Student: What is the starting design, and how does it sit? The target is a Roadblock/LAMTOR2 domain-containing protein from a Chloroflexota bacterium.

Target sequence: MTQDQPSGMPLAFQERIPISEQQLEHIQRILSNLSQGLDSLPVVLSQDSEVIGSAGRADEALAARIARLAARIWREGASRPAREFICFEEEVIDEADERISLLLYSVHITGAVTLTIGWQMSITLTQLRAEAAEARAALRNVLAAHE

Starting minibinder: EEEEEEVKIIIRAKLNDDEIAALIPPLLPFLAAVAARSRRRRRRRYFTIFRNADNDVEVTVVVESSSR

In silico complex, binder last:
């Protein structure tokens, strides 16, 4: 499991945060609690585009799509002093008669780690931000203090 | 030789949570109206609202289309 041997390339260029099994269990509890307080909305914690954990109505495919979109939007906003974003994205493919849409709320945690929530507007933005801020504080403690 | 078509609109303001949330419902019809002027077979439309610590927000609205 601990196979991350030096490969000759400095890990600082990747900005990957190693996460222990104990940290993953704590993260999962935080994500589950957040989602339960938000009527089981999908919640995804990701490092860049890689899913660290998810909860709520997010199967693996949805969690991966949320993580990829969030990483793209954060990269597009990298020149801004932004702490959070809301993104609505809809793709319409006429030949397939498909409509794929997401409304996301995302907040920066630390480094390349972000928390993203599939938002339904029956939950107010004020409540969403308050719940996310509480989860953010807990996640930052898990990722920073316990290593 | 066909190229992606993109319409981008940027708005900056100081907005609180209620004002930000109020932007979302009217943005959806606007995106639909802009997208309806495209004859491309694949359309992507989105908006992004970035917020900093001082409630300064930047709203970016993008409509992209491709004929692929």
């Amino acid at each position: 499991m601990t196979q991350d041997q030096p490969s000759g390339m400095p890990l600082a260029f990747q900005e990957r945060i190693p996460i222990s099994e104990q940290q993953l269990e704590h993260i999962q509890r935080i994500l589950s609690n957040l989602s339960q307080g938000l009527d089981s909305l999908p919640v995804v914690l990701s490092q860049d585009s890689e899913v660290i954990g998810s909860a709520g109505r997010a199967d693996e495919a949805l969690a991966a799509r949320i993580a990829r979109l969030a990483a793209r939007i954060w990269r597009e906003g990298a020149s801004r002093p932004a702490r959070e974003f809301i993104c609505f994205e809809e793709e319409v493919i006429d030949e397939a008669d498909e409509r794929i849409s997401l409304l996301l709320y995302s907040v920066h945690i630390t480094g390349a780690v972000t928390l993203t929530i599939g938002w339904q507007m029956s939950i107010t933005l004020t409540q969403l931000r308050a719940e996310a801020a509480e989860a953010r504080a807990a996640l930052r403690n898990v990722l920073a203090a316990h290593e | 030789e066909e190229e992606e078509e993109e319409v981008k609109i940027i708005i900056r303001a100081k907005l609180n949570d209620d004002e930000i949330a109020a932007l979302i419902p009217p943005l959806l019809p606007f995106l639909a109206a802009v997208a309806a002027r495209s004859r491309r077979r694949r359309r992507r439309r989105y908006f992004t609202i970035f917020r900093n610590a001082d409630n300064d927000v930047e709203v970016t609205v993008v409509v992209e289309s491709s004929s692929r």

Tutor: All structures and binding outcomes here are computed, not measured. Residues we mention numbered up to 68 are the binder's; higher numbers are the target's. The binder's second strand pairs backbone to backbone with a target strand, along R83 to V92. Its helix rests on L125, W119, M121 and F88. The best design so far serves as the template for each round.

Student: Round 1 is R41K/I49L. R41 makes a backbone hydrogen bond with D94 and touches E95; I49 makes one with I86. How does predicted affinity compare with the template's?

Tutor: It matches closely. Both backbone bonds survive, though the E95 contact goes. These conservative edits seem tolerable, but the template stays.

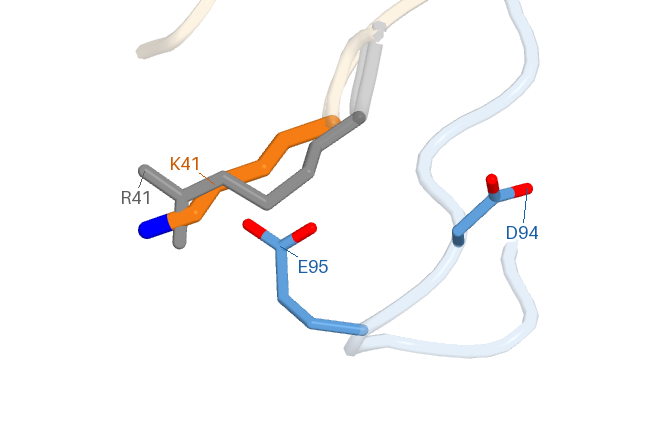
R41K near target D94 and E95, with the old side chain gray, the new one orange and target residues blue. Throughout, dashed lines are the polar contacts of just the one model drawn; the description keeps to bonds found in a majority of the models.

Student: Round 2 is I24R/R41V. I24, in the helix, lies against W119 and M121, and R41 is beside D94 and E95. Will the target be bound less tightly?

Tutor: Yes, in the prediction, and no reliable arrangement emerges. Arginine may suit that nonpolar patch poorly, though R41V could contribute.

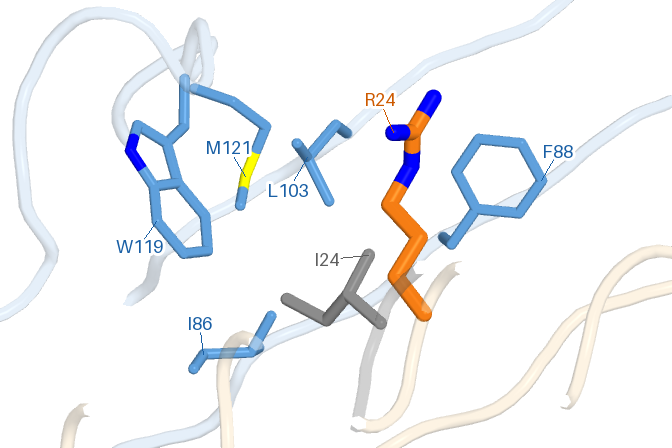
I24R near target F88, W119 and M121.

Student: Round 3 is F47L/I49Q. F47 pairs with F88 and rests against its ring; I49 pairs with I86. What happens to complex formation?

Tutor: It is predicted to be disfavoured, with the binder's placement uncertain. Losing an aromatic ring and adding a polar side chain could each weaken the strand's hold.

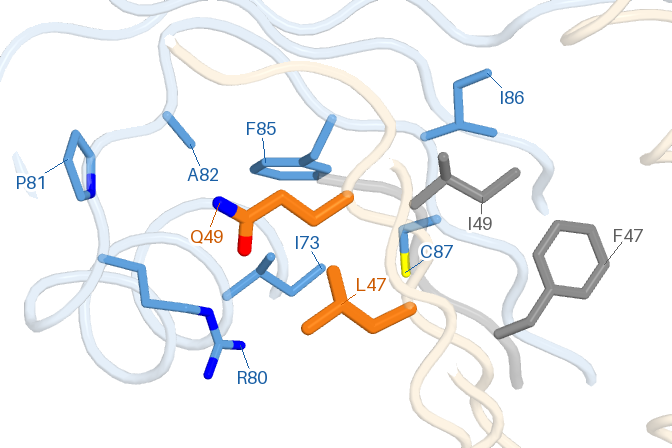
F47L/I49Q near target F85, I86 and C87.

Student: Round 4 is Y46N/F47Q/R51K. Y46 touches E89, F47 touches F88, and R51 forms a salt bridge with E84, close to R129. Which binds more strongly, variant or template?

Tutor: The template, by a large predicted margin. The variant has no trustworthy fit to inspect, but replacing neighbouring aromatics with polar amides plausibly removes important packing.

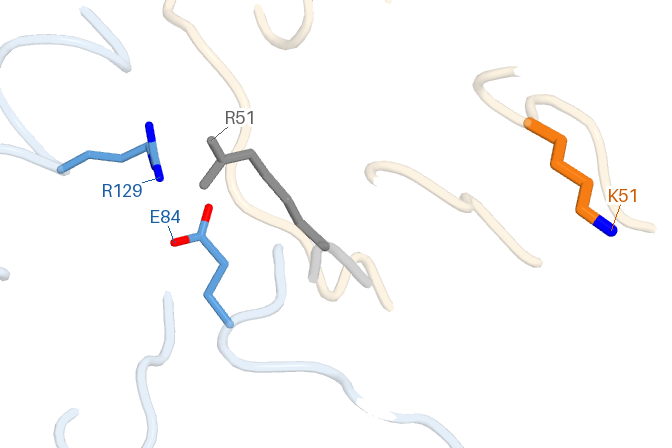
R51K near target E84 and R129, overlaid on the earlier design's pose.

Student: Round 5 is I20V/L31K/F50M. I20 touches L125, L31 grazes F88, and F50 lies among I73, G77, R80, A82 and F85. Would binding remain the same?

Tutor: Yes, about the same in the model, so the template stays. V20 still reaches L125, K31 has no lasting contact, and M50 keeps only A82 and F85. The backbone bonds to V92 and D94 disappear while P29 meets F88. The contacts don't explain why these losses cost so little.

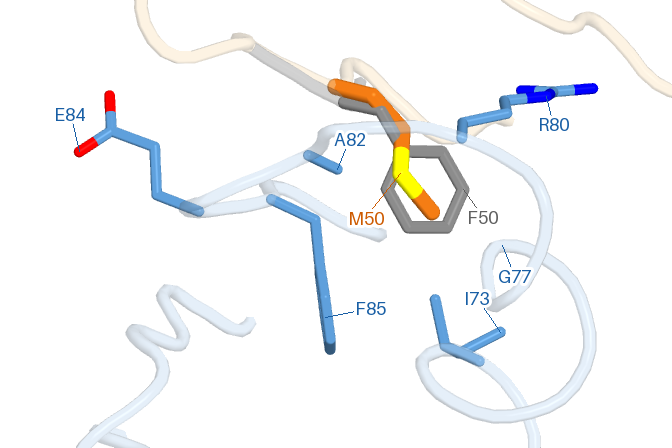
F50M near target I73, A82 and F85.

Student: Round 6 is Y46K/F47E/E58R. The aromatics touch E89 and F88, and E58 forms a salt bridge with R80. How does affinity compare?

Tutor: It is predicted to fall far short, with no dependable binding geometry. Glutamate is a poor partner for F88's ring, and R58 could repel R80; either might be responsible.

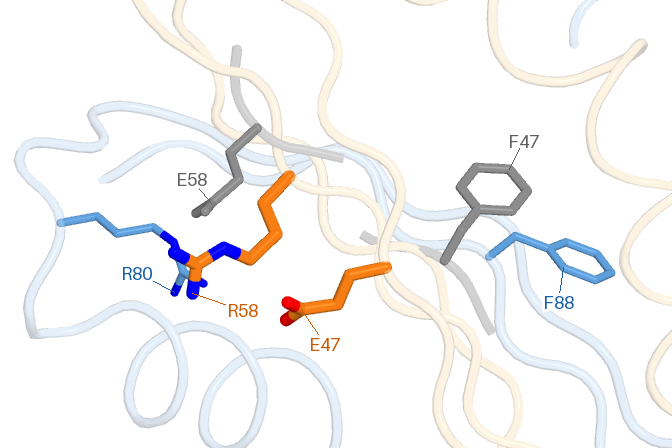
F47E/E58R near target F88 and R80, overlaid on the earlier design's pose.

Student: Round 7 is R40W/F47K/F50Y. R40 brushes D94, F47 rests on F88, and F50 sits by I73 and F85. Is the target bound less tightly?

Tutor: Yes, less tightly in the model, which cannot place the binder reliably. Removing F47 is a recurring suspect, although it never changes alone.

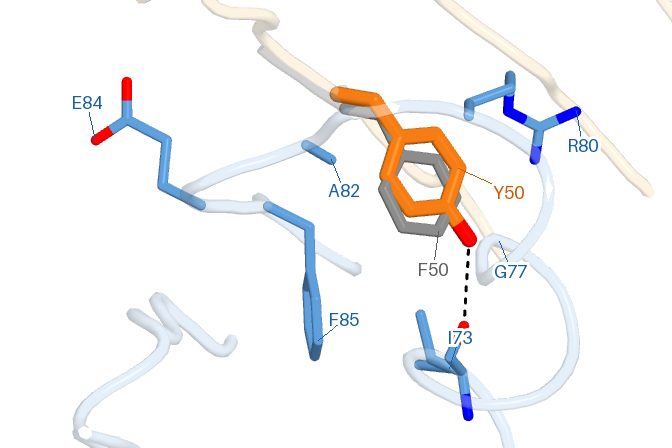
F50Y near target I73, G77 and F85.

Student: Round 8 is I20V/I24V, at the helix contacts with L125, W119 and M121. What do you predict for complex formation?

Tutor: It is predicted to be favoured, and this becomes the template. V20 keeps L125, V24 keeps M121, and A21 now reaches W119. Y46 gains C87, while F50 and E58 lose R80. Smaller nonpolar side chains may let the helix settle differently.

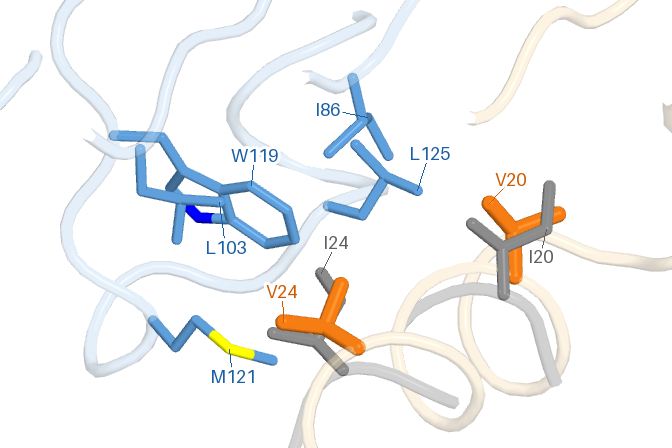
I20V/I24V near target W119, M121 and L125.

Student: Round 9 is R40G/A53E, both in loops. R40 only skims D94, and A53 touches R83. Which ranks higher?

Tutor: The variant appears stronger in the prediction, so both edits carry forward. G40 still skims D94, E53 rests against R83, and N55 gains a hydrogen bond to R83. Negative charge probably suits that arginine, though no E53 salt bridge appears and glycine's flexibility could also help.

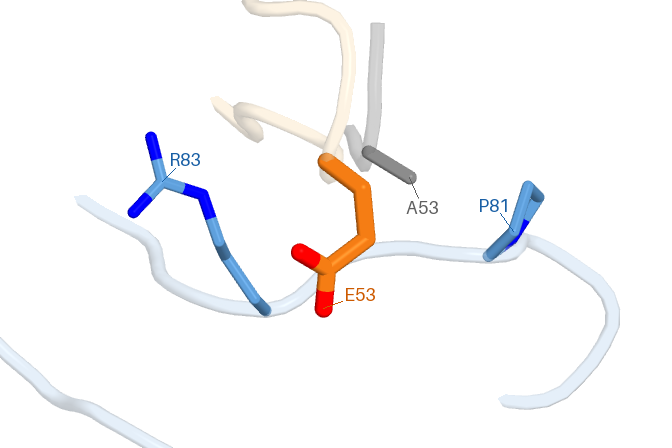
A53E near target P81 and R83.

Student: Round 10 is R45L/F50M. R45 pairs with E90 and forms a salt bridge to it, near R99. F50 touches I73, G77, A82 and F85. Would binding stay the same?

Tutor: No, it is expected to decrease. L45 keeps the backbone bond but loses the salt bridge, and D17 and V20 lose packing against L125. M50 retains its neighbours and adds W74. Since F50M is tolerated in round 5, R45L is the likelier cause.

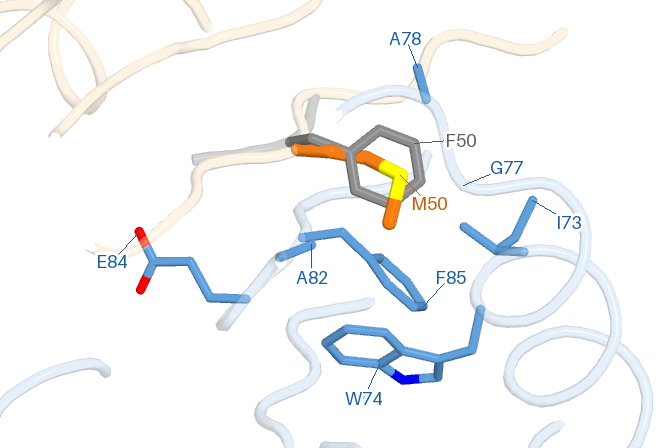
F50M near target I73, W74 and F85.

Student: Round 11 is L28F/I49K. L28 leans on F88, and I49 pairs with I86. How does this compare with the template?

Tutor: Its predicted affinity is far lower, and its position is unresolved. Lysine may be unwelcome beside nonpolar I86, or the bulkier F28 may crowd F88.

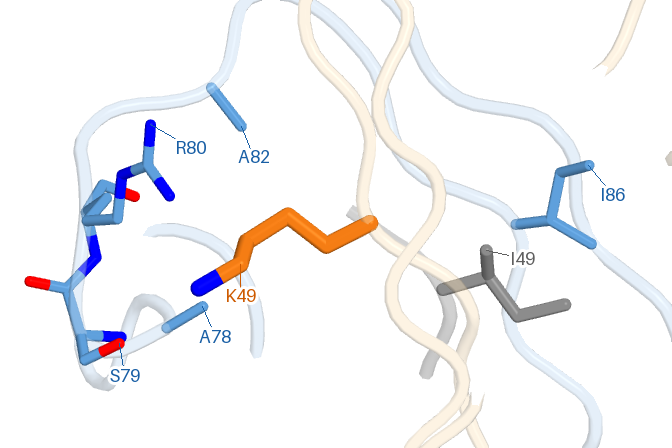
I49K near target A82 and I86.

Student: Round 12 is L28R/Y46S/F50Y/S67P. L28 touches F88. Y46 hydrogen bonds to R72 and E76 and touches C87 and E89. F50 remains by I73 and F85, and S67 has no regular partner. Is binding less tight?

Tutor: No, it is predicted to be tighter, giving a new template. Y50 keeps the ring's packing and adds a hydrogen bond to I73's backbone. R28 still touches F88, S46 keeps only E89, and P67 stays clear. The added bond is a plausible benefit, though not isolated. If so, round 7's setback probably comes from its other edits.

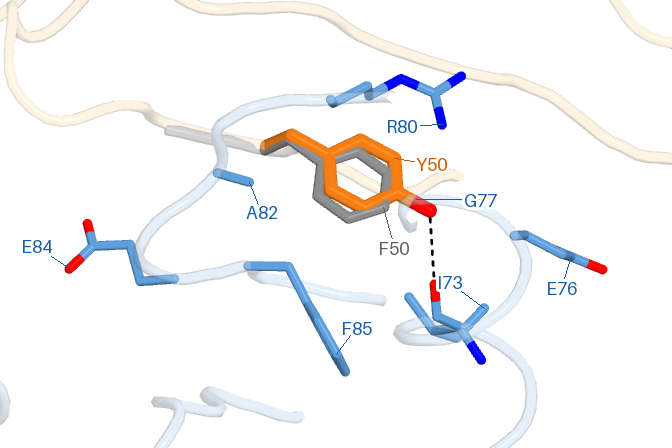
F50Y near target I73, G77, A82 and F85.

Student: Round 13 is D17Y/R42I/F47Y/I49Y. D17 touches L125, hydrogen bonds to T126 and forms a salt bridge with R129. R42 grazes V92, while F47 and I49 pair with F88 and I86. What is the effect on complex formation?

Tutor: It is predicted to be strongly disfavoured. The strand pairing holds and I42 still grazes V92, but Y17 loses both polar bonds. Y17 and Y49 now touch I86, while V20, V24 and L31 lose their target contacts. The added bulk may push the helix away.

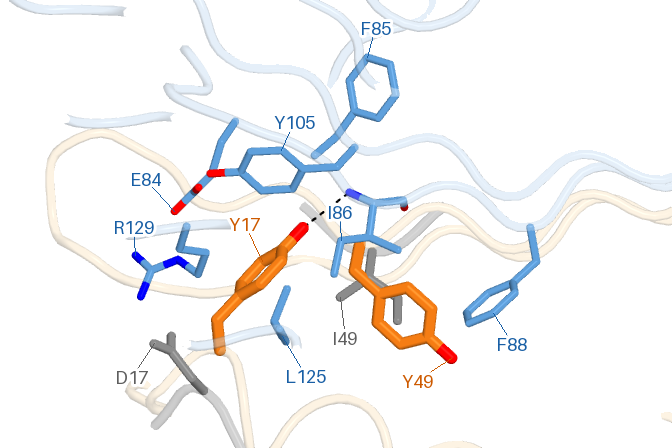
D17Y/I49Y near target I86, L125 and R129.

Student: Round 14 is A22E/R39P. Neither residue consistently touches the target. Which design binds more strongly?

Tutor: Neither; they look equivalent in the model, and the template stays. E58 gains contact with S79, but both new residues remain off the interface, which probably explains the tolerance.

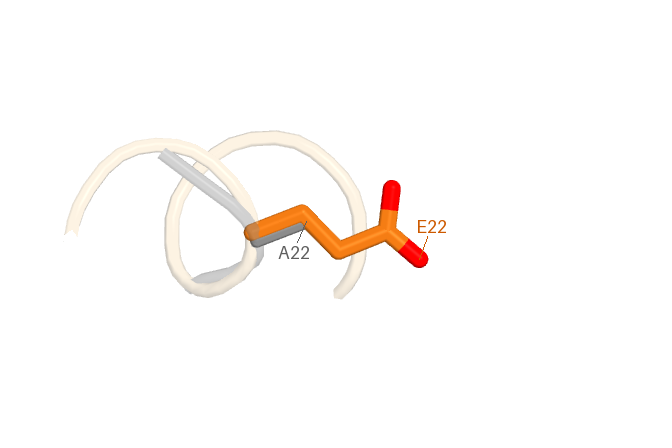
A22E, with no target residue close enough to draw.

Student: Round 15 is S46L/I49W/E53Y. The old residues meet E89, I86 and R83, respectively. Would binding be unchanged?

Tutor: No, a large decrease is predicted. L46 adds C87, W49 leans on I86, and Y53 spreads over P81, A82 and R83. Yet D17 loses T126, and T48 loses I73. As in round 13, a large ring at 49 may disturb the helix, so extra packing need not help.

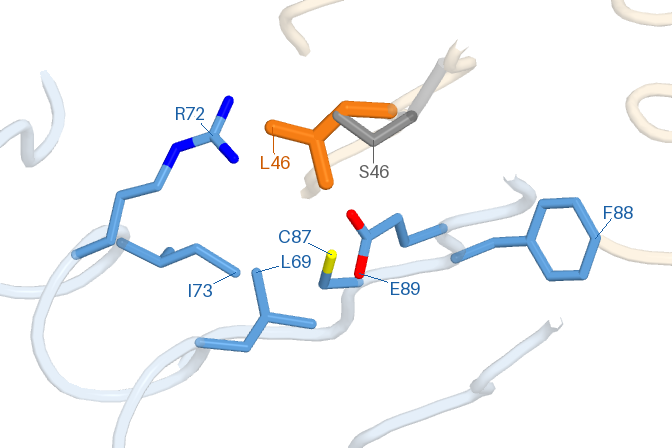
S46L near target C87 and E89.

Student: Round 16 is R28L/R41K/R43Y/R44F. R28 touches F88 and R43 pairs with V92. R41 forms a salt bridge with E95, and R44 with E89 and E91, despite nearby R72. How does affinity compare?

Tutor: It falls short in the prediction. L28 keeps F88, and Y43 adds packing against V92. But K41 loses steady contact, and F44 merely rests on E89. Losing the salt bridges along this acidic stretch may be the cost.

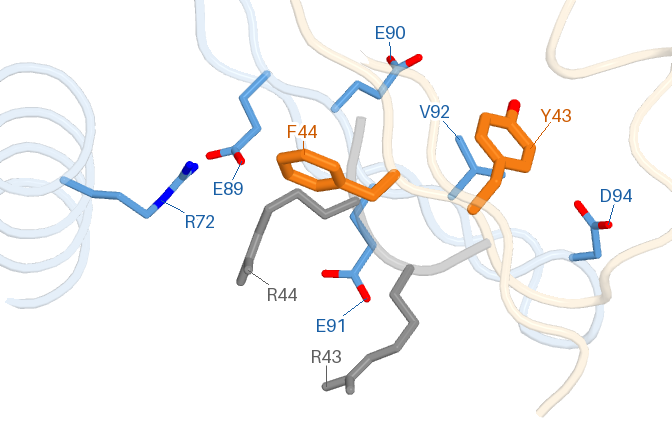
R43Y/R44F near target E89, E91 and V92.

Student: Round 17 is R44H/E53D. R44 has those salt bridges, and E53 touches R83. Is the target held less tightly?

Tutor: No, about equally in the model, so the template stays. H44 hydrogen bonds to E89, and D53 forms a salt bridge with R83. Either a polar residue suffices at 44, or D53 offsets a loss.

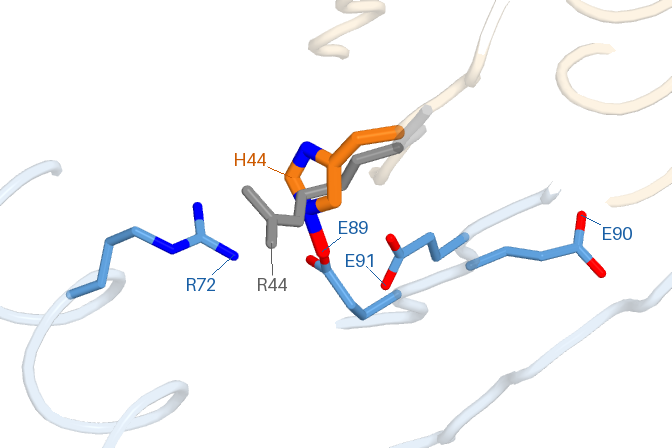
R44H near target R72, E89 and E91.

Student: Round 18 is E5K/R39P/R43V. E5 and R39 have no stable target contacts, and R43 pairs with V92. What happens to complex formation?

Tutor: It is predicted to be favoured, and these edits join the template. V43 keeps the backbone bond, P39 brushes D94, K5 stays clear, and D54 gains a salt bridge with R80. Valine favours strands and may steady the pairing, but the contacts don't single out a cause.

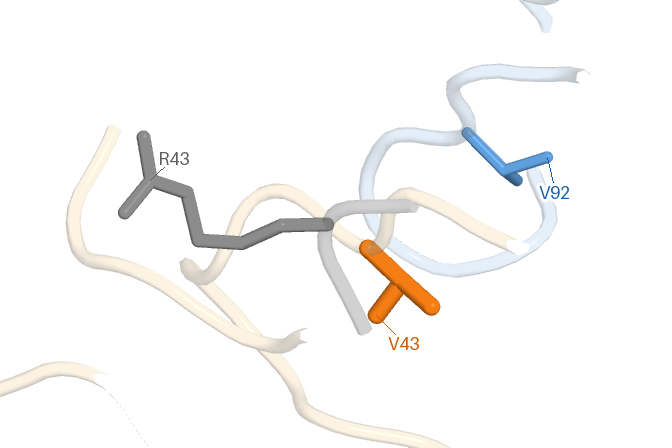
R43V beside target V92.

Student: Round 19 is R41K/R44P. R41 now lightly touches V92, I93 and D94; R44 rests on E89, near R72. How does the variant rank?

Tutor: The template is predicted to bind more strongly. K41 has no steady partner, P44 only grazes E89 and E90, and V43's backbone bond to V92 disappears. R80 also trades D54 for E58. Proline lacks a backbone NH and fits strands poorly, making it a likelier cause than R41K, which is tolerated in round 1.

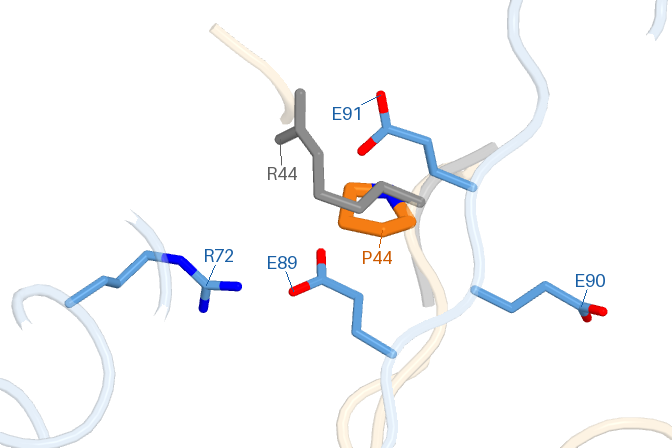
R44P near target E89, E90 and E91.

Student: Which design is best overall?

Tutor: The round 18 template, combining the edits of rounds 8, 9, 12 and 18. It is predicted to bind far better than the starting design, with a confidently modelled interface.

Final sequence: EEEEKEVKIIIRAKLNDDEVAALVPPLRPFLAAVAARSPGRRVRRSFTIYRNEDNDVEVTVVVESSPR

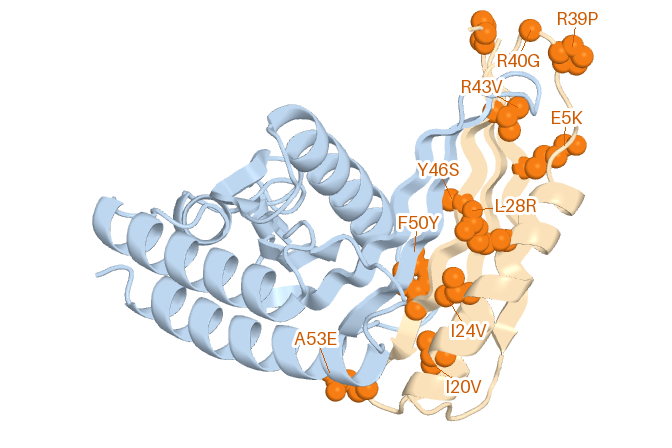
The final complex, with the target pale blue, the binder pale orange and side chains that differ from the start as orange spheres.

Student: What does this target want from a binder?

Tutor: The predictions favour a regular strand whose positions 43, 45, 47, 49 and 51 pair with the target's V92, E90, F88, I86 and E84. They favour phenylalanine at 47, isoleucine or leucine at 49, and tyrosine at 50, reaching I73's backbone. R45 and R51 complement E90 and E84, while 44 suits arginine or histidine, and acidic residues at 53 and 54 face R83 and R80.

On the helix, they favour D17 against T126 and R129, with small nonpolar residues at 20 and 24 against L125 and M121.

They discourage replacing F47 or D17, putting polar or bulky aromatic residues at 49, adding charge at 24, and placing proline within the paired strand. Because every round combines edits, these preferences remain inferences.